Fitting a minibinder to an HK97 gp10 family phage protein

A surface that mixes oily side chains, charges and exposed backbone poses an awkward chemical problem. A binder has to cover the oily parts without crowding them, while leaving each polar group a partner or access to water. This site on an HK97 gp10 family phage protein presented such a mixture, spread over helices, loops and a short stretch of strand.

The target sequence was: MGWSSKPSAFTKTIEADLTKKQKDIVIDALQGVVLQSPVDTGAFRASHRVSINQTDQSFNEAEKDKGGGSTISKGTSALSRLVPFSIVYIQTNAPYATKIEYGDFTDKSETPKTTGGYSRQAPQGVYGLTFNYIAQKYGG

The starting design, a three-helix minibinder of 73 residues, was: DLEEIRGEIVDLIIMWLILREPSGGFSPEERRRRVERIKRSYDKIVEKAERSDDEEAEYYLEYLRRLRERIRR

Predicted starting complex, target first:
């Protein structure tokens, strides 16, 4: 009968709210990178991965998703096991992703870093634009 | 009133998680500004909880204390 004032119930409520909001933010970011991705065969749109606490280095050239809906659905499903304070990765391993994100930087002498502590982000890239949007919208 | 404080705690944790995001690439100056914003937000939330007349406010204060230790890492 004292269940409403127990510390564990309070922590559970906060962390459920946190997990829900973190999922919403990640889905917003995933939609950003997928829907801003250029469409050719749909392989790049299908290449975006969502993972929790470890990176996902997979890439399947044969996987296509011109509309982006399947990719967003798969990434959303990866969040079903999100626990509070997890690190969530959104990444692409498509071999041509560096050129899409940074333009011709790989053909120029500049390093591939967007920041590196002393380099500026490449603000026109799909990931760069999306992360700036997310940081401004949700980062305070 | 306590539901508002709960939402602010969630937003604080989100600000910290974004700062920690590996792909974000914040400049050192931007990182510093965001750390300062997190500290100010934390202090403001503690102040709100301390002024609350609700008996459950002490649970929020204890959670905030533990959260401060986690964020310091």
């Amino acid at each position: 009968m004292g269940w409403s004032s127990k510390p564990s119930a309070f922590t559970k409520t906060i962390e459920a709210d946190l997990t829900k909001k973190q999922k919403d933010i990640v889905i917003d970011a995933l939609q950003g990178v997928v829907l801003q991705s250029p469409v050719d065969t749909g392989a790049f749109r299908a290449s975006h991965r969502v993972s929790i606490n470890q990176t996902d280095q997979s890439f399947n050239e044969a996987e296509k998703d011109k509309g982006g809906g399947s990719t967003i659905s798969k990434g959303t499903s990866a969040l079903s096991r999100l626990v509070p304070f997890s690190i969530v990765y959104i990444q692409t391993n498509a071999p041509y992703a560096t050129k899409i994100e940074y333009g011709d930087f790989t053909d120029k002498s500049e390093t591939p870093k967007t920041t590196g502590g002393y380099s500026r982000q490449a603000p026109q890239g799909v990931y760069g634009l999306t992360f700036n949007y997310i940081a401004q919208k949700y980062g305070g | 009133d306590l539901e508002e404080i709960r939402g602010e705690i969630v937003d604080l944790i989100i600000m910290w998680l974004i700062l920690r995001e590996p792909s974000g690439g914040f400049s050192p100056e931007e990182r510093r500004r965001r750390v300062e914003r997190i500290k100010r937000s934390y202090d403001k939330i503690v102040e709100k909880a301390e002024r609350s007349d609700d008996e459950e406010a002490e649970y929020y204060l204890e959670y905030l204390r533990r959260l401060r230790e986690r964020i310091r890492r």

Every structure and binding outcome here was computed, and nothing was measured in a lab.

The binder's first helix lay against target I14, L18 and K21, its third helix covered target F10, and both reached target F85. The loop after the first helix met target F131, while the second helix touched the target's C-terminal glycines. In each round, a script mutated the best design so far, the parent, and the mutations were carried forward only if the prediction improved.

Round 1 changed Y to R at position 59, in the third helix, and predicted binding was reduced. The tyrosine had rested against target P7 and F10, whereas the arginine reached target I14. The binder shifted, losing contacts with target I87, F131 and A135. A long, charged side chain may have been a poor match for this largely nonpolar patch.

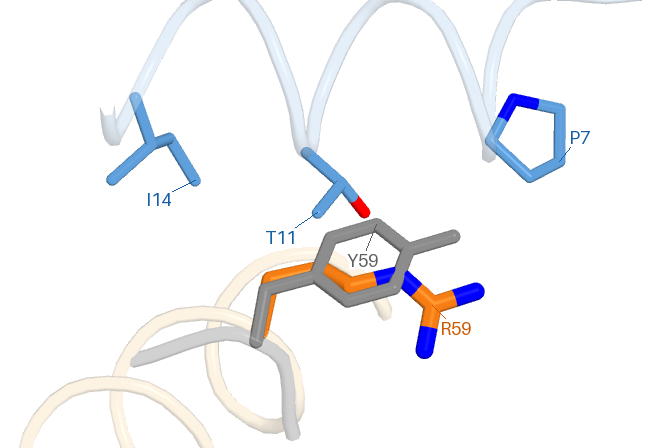
Y to R at position 59 near target P7, T11 and I14, with the old binder laid onto the new pose, the old side chain gray, the new one orange and target residues blue. Dashes in these pictures mark polar contacts in a single prediction; the description keeps to bonds found in a majority of the models.

Round 2 tried V to F at position 10, in the first helix, giving what was expected to be a weaker binder. Valine had nestled among target D17, L18 and K21. Phenylalanine kept D17 and L18 but lost K21, and the binder moved, suggesting that the ring was too bulky for the space.

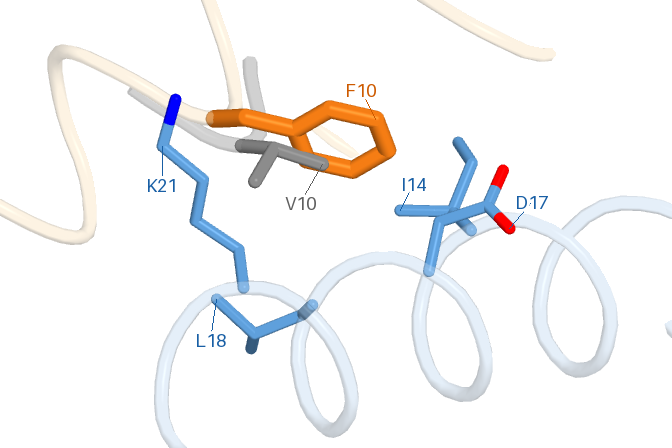
V to F at position 10, with target I14, D17, L18 and K21.

Round 3 combined R to K at position 34 with R to F at position 37, both in the second helix. The pair was predicted to destabilize the complex. Binder R37 had hydrogen-bonded to the backbone of target G139 and G140, and R34 had grazed the same region. Neither replacement held a steady contact, and the binder adopted a different pose. Phenylalanine's side chain cannot donate those bonds, a plausible cause, though the mutations were not tested separately.

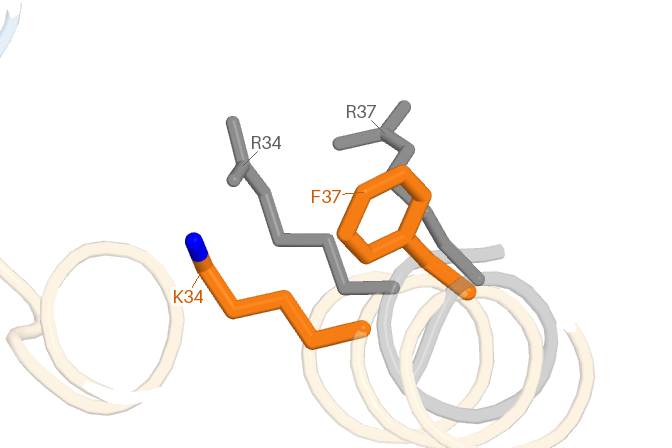
R to F at position 37 and R to K at position 34, with the old binder laid onto the new pose and no target residue close enough to draw.

In round 4, G to S at position 25 came with E to L at position 56, and predicted binding was essentially unchanged. The loop glycine's backbone had hydrogen-bonded to target T115, while serine only brushed target F131. Position 56, in the third helix, had no stable contact either way. A new bond from binder R34 to the backbone of target G139 may have offset the loss.

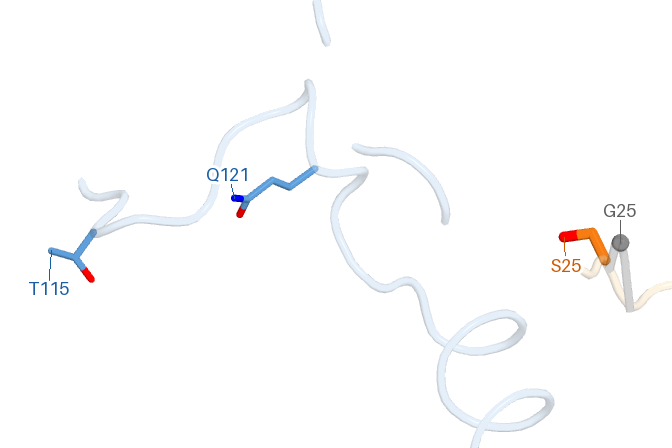
G to S at position 25, with target T115 and Q121.

Round 5 made the mutation Y to N at position 59, which left predicted binding about the same. Asparagine gave up target P7 and F10 and touched target W3 instead. The aromatic ring therefore seemed dispensable, and the result in round 1 probably reflected arginine's length or charge.

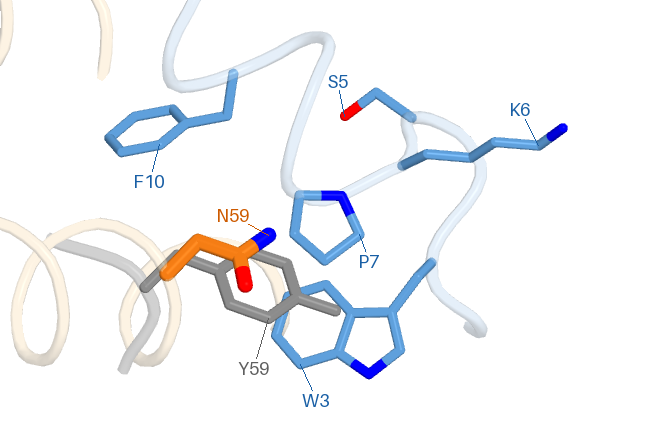
Y to N at position 59, with target W3, K6, P7 and F10.

Next door, round 6 changed Y to M at position 60, with no appreciable effect on predicted binding. Methionine leaned on target F10 as tyrosine had, and binder L2 and I9 also reached that ring. A flexible hydrophobic side chain apparently served as well as an aromatic one.

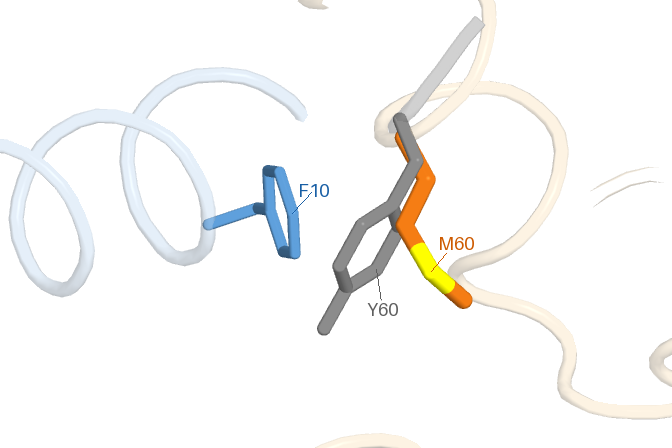
Y to M at position 60, with target F10.

Round 7 introduced D to P at position 11 and I to M at position 18, both in the first helix. Predicted binding was sharply reduced. The aspartate had formed a salt bridge with target K21, and the isoleucine had sat against target A135 and Y138. The variant could not be placed reliably, so its contacts were unknown. Proline lacks the backbone NH that a helix needs, making it a natural suspect, but methionine could also have contributed.

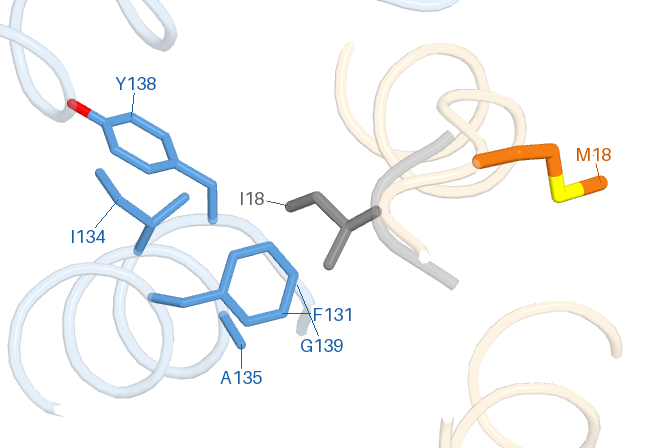
I to M at position 18, with the variant laid onto the earlier design's pose near target F131, A135 and Y138.

Round 8 paired I to H at position 14 with I to Y at position 18, and the result was expected to be a much weaker binder. In the parent, binder I14 fitted among target L18, K21, Q22 and I25, while I18 met the target's C-terminal helix. Again no trustworthy binding arrangement emerged. Rings bearing polar groups may have fitted badly where compact, oily side chains had been.

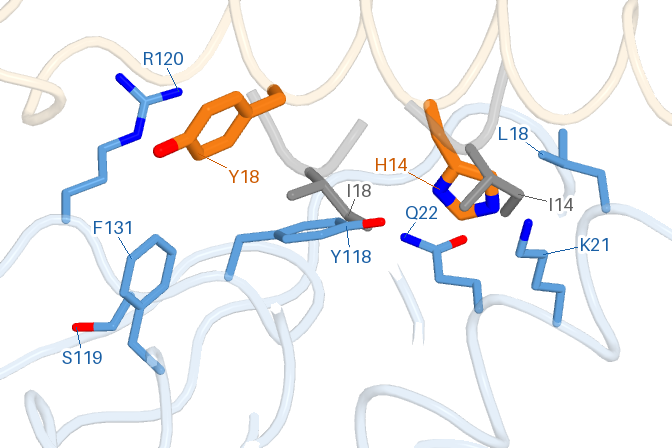
I to H at position 14 and I to Y at position 18, with target residues including L18, K21, Q22 and F131.

Round 9 brought P to R at position 28, in the second helix, and Y to F at position 63, in the third. Together they were predicted to destabilize the complex. Position 28 stayed clear of the target, and phenylalanine retained tyrosine's contacts with target F10 and I14. Binder R20 lost target I87, but that also happened in neutral rounds, so the contacts did not explain the decline.

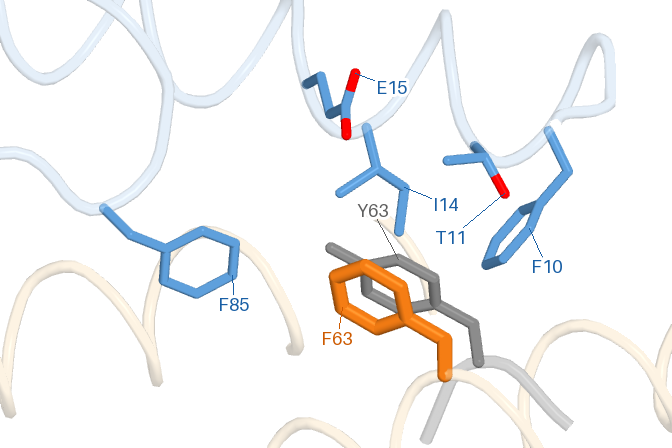
Y to F at position 63, with target F10, T11, I14 and E15.

With I to L at position 14 and G to L at position 24, round 10 reduced predicted binding. Leucine 14 kept the same target neighbors as isoleucine, and leucine 24 settled against target F131, which the loop glycine had only skimmed. However, binder I18 lost target A135 and binder E21 lost F131. Either the altered branching or a less flexible loop might have disturbed the fit.

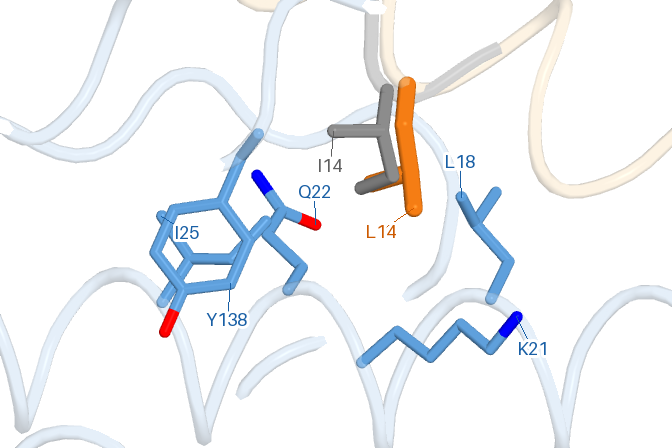
I to L at position 14, with target L18, K21, Q22 and I25.

Round 11 tested L to M at position 17, in the first helix, alongside R to H at position 34. This variant was expected to be a far weaker binder. Methionine still touched target F85, as leucine had, but histidine lost arginine's faint contact with target A135 and G139. The pose shifted, separating binder W16, R20 and F26 from target F85, I87 and A135, respectively. The disruption was widespread and could not be assigned to either mutation alone.

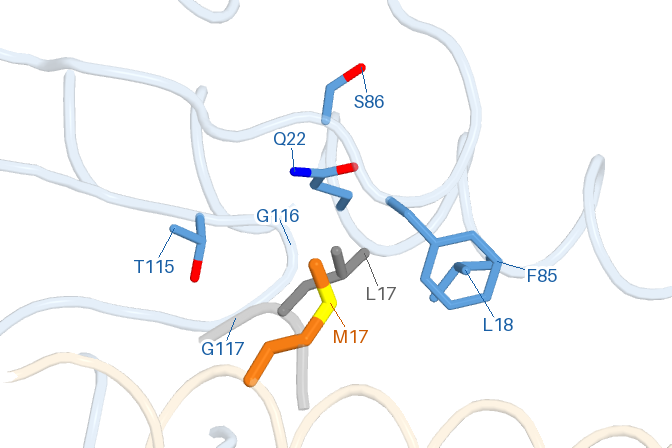
L to M at position 17, with target residues including L18, Q22, F85 and S86.

Round 12 changed I to A at position 13, in the first helix, and E to R at position 50, in the second. Predicted binding improved, and this became the new parent. Alanine preserved isoleucine's contacts with target L18 and F85, while position 50 remained off the interface. Binder R20 and R34 gained hydrogen bonds to the backbone of target S86 and G139, respectively, although the salt bridge to target K21 disappeared. The smaller side chain may have let the helix settle differently, but an indirect effect of the charge reversal was also possible.

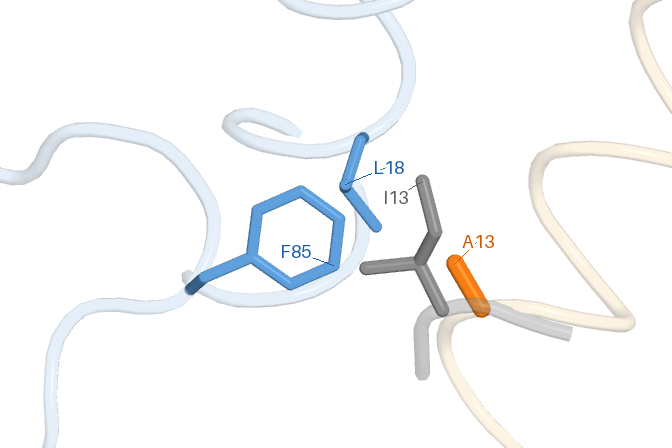
I to A at position 13, with target L18 and F85.

Round 13 made the loop mutation E to Q at position 21, which was predicted to stabilize the complex. The parent's glutamate had hydrogen-bonded to target T115 and touched F131, whereas glutamine made only glancing contact with target V88 and F131. Binder R20 lost its backbone bonds to target F85 and S86, but the D11 salt bridge to target K21 returned, as did contacts with target G139 and I87. Removing a charge beside a hydrophobic surface may have been worth more than the lost bonds. This variant became the parent.

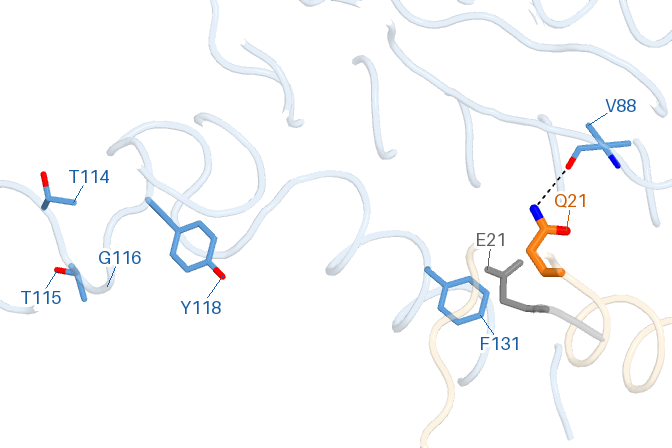
E to Q at position 21, with target residues including V88, T115 and F131.

In round 14, G to E at position 7 and E to D at position 56 left predicted binding roughly unchanged. Neither original residue had steadily touched the target. Position 7, in the first helix, still did not, while the aspartate formed a salt bridge with target K6. An ion pair at the edge of an interface competes with water, which may explain why no net gain appeared.

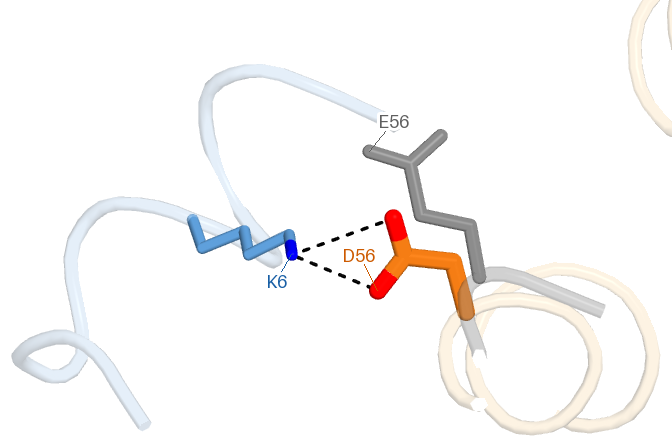
E to D at position 56, with target K6.

Round 15 swapped M to L at position 15, in the first helix, and was expected to yield a weaker binder. Methionine had spanned target G139 and G140, but leucine reached only G139. The backbone hydrogen bond from binder R37 also moved from G140 to G139. A long, unbranched side chain seemed to suit the target's tail better.

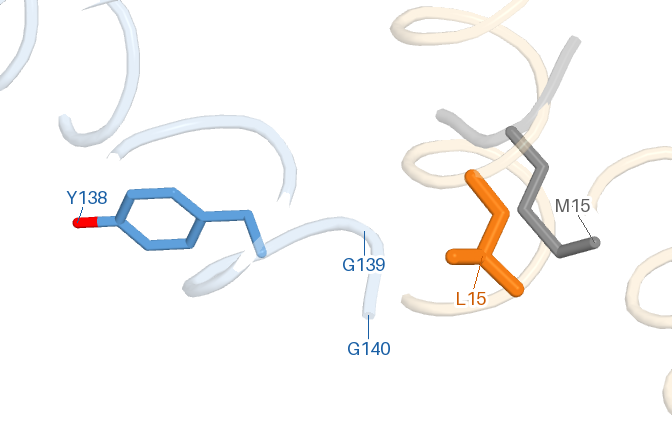
M to L at position 15, with target Y138, G139 and G140.

Round 16 combined D to Q at position 11 with M to F at position 15, and predicted binding fell steeply. Glutamine gave up the salt bridge to target K21 and only grazed target Y138. Phenylalanine kept methionine's contacts with both terminal glycines, but binder I14 lost target Q22. The missing charge, the rigid ring or both could have been responsible.

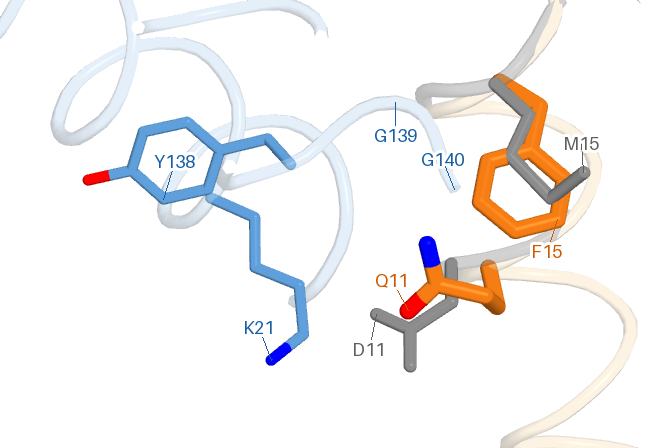
M to F at position 15 and D to Q at position 11, with target K21, Y138, G139 and G140.

Round 17 put A to T at position 13 together with Y to R at position 59, a combination predicted to destabilize the complex severely. Threonine touched target F85 as well as alanine's partner, L18, bringing a hydroxyl to an oily spot. Arginine kept target F10 but lost the contact that tyrosine made with K6 in this parent, and binder Y63 lost a hydrogen bond to target E15. Repulsion from K6 would be consistent with round 1, though threonine's share remained unknown.

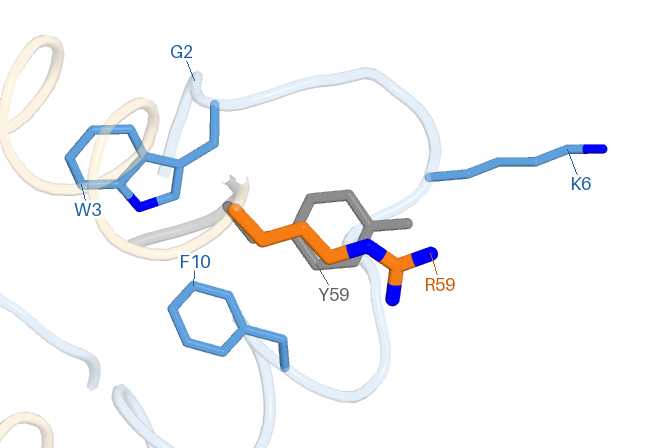
Y to R at position 59, with target G2, W3, K6 and F10.

Round 18 changed P to L at position 22, in the loop, and predicted binding held about level. Proline had rested on target I87 and Y89, while leucine lay against target F131 and A135. Trading one hydrophobic patch for another apparently came out even, so the parent stayed.

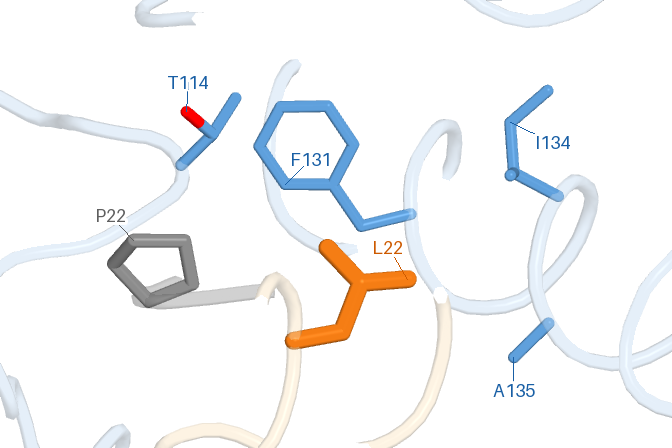
P to L at position 22, with the old binder laid onto the new pose near target T114, F131, I134 and A135.

Round 19 tried R to Y at position 20, at the end of the first helix, and predicted binding was reduced. Arginine had lain against target I87, whereas tyrosine found no lasting partner. Since that contact had also vanished in neutral rounds, arginine's charge or flexibility may have mattered more than the contact itself.

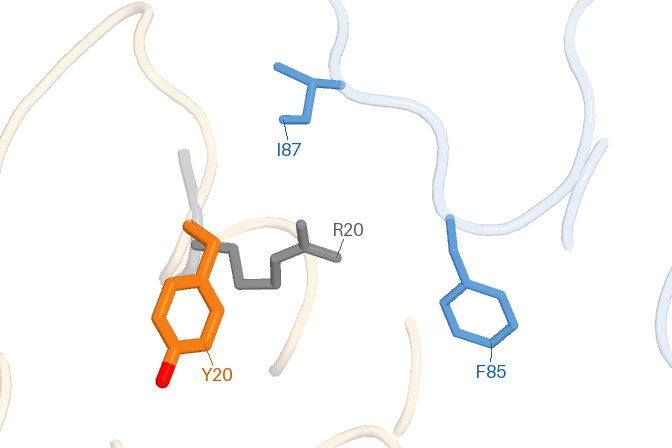
R to Y at position 20, with target F85 and I87.

The best design overall came from round 13 and carried I to A at position 13, E to Q at position 21 and E to R at position 50. It had a confidently modelled interface and was expected to be a stronger binder than the starting design.

Its sequence was: DLEEIRGEIVDLAIMWLILRQPSGGFSPEERRRRVERIKRSYDKIVEKARRSDDEEAEYYLEYLRRLRERIRR

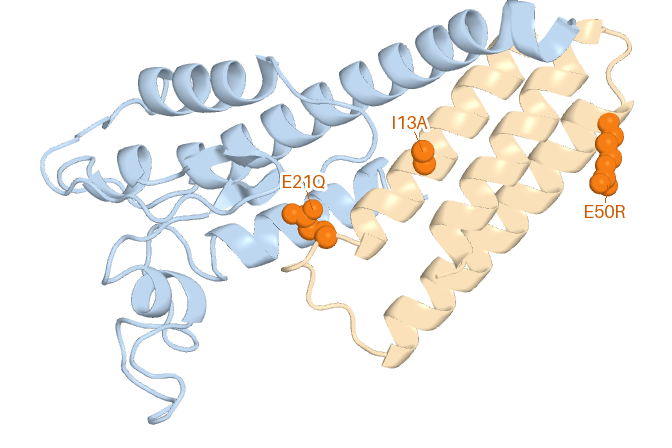
The final complex, with the target pale blue, the binder pale orange and side chains that differ from the start as orange spheres.

For this target, the predictions favored a first helix with modestly sized hydrophobic residues: binder V10 and I14 around target L18, L17 against target F85, and I18 against target A135 and Y138. They favored neutral glutamine over glutamate at binder position 21, flexible methionine at 15 along the target's tail, and arginine at 20. With evidence only from paired mutations, they also supported alanine at 13, aspartate at 11 opposite target K21, and arginine at 37 to bond with the terminal backbone.

Binder Y59, Y60 and Y63 covered target F10, with some freedom: asparagine at 59 and methionine at 60 were tolerated, as was leucine at loop position 22. The predictions argued against arginine at 59, a bulky ring at 10 and leucine at 15 and, less conclusively, against proline at 11 or polar rings at 14 and 18. Overall, they favored preserving the close fit of the first helix over adding bulk or peripheral contacts.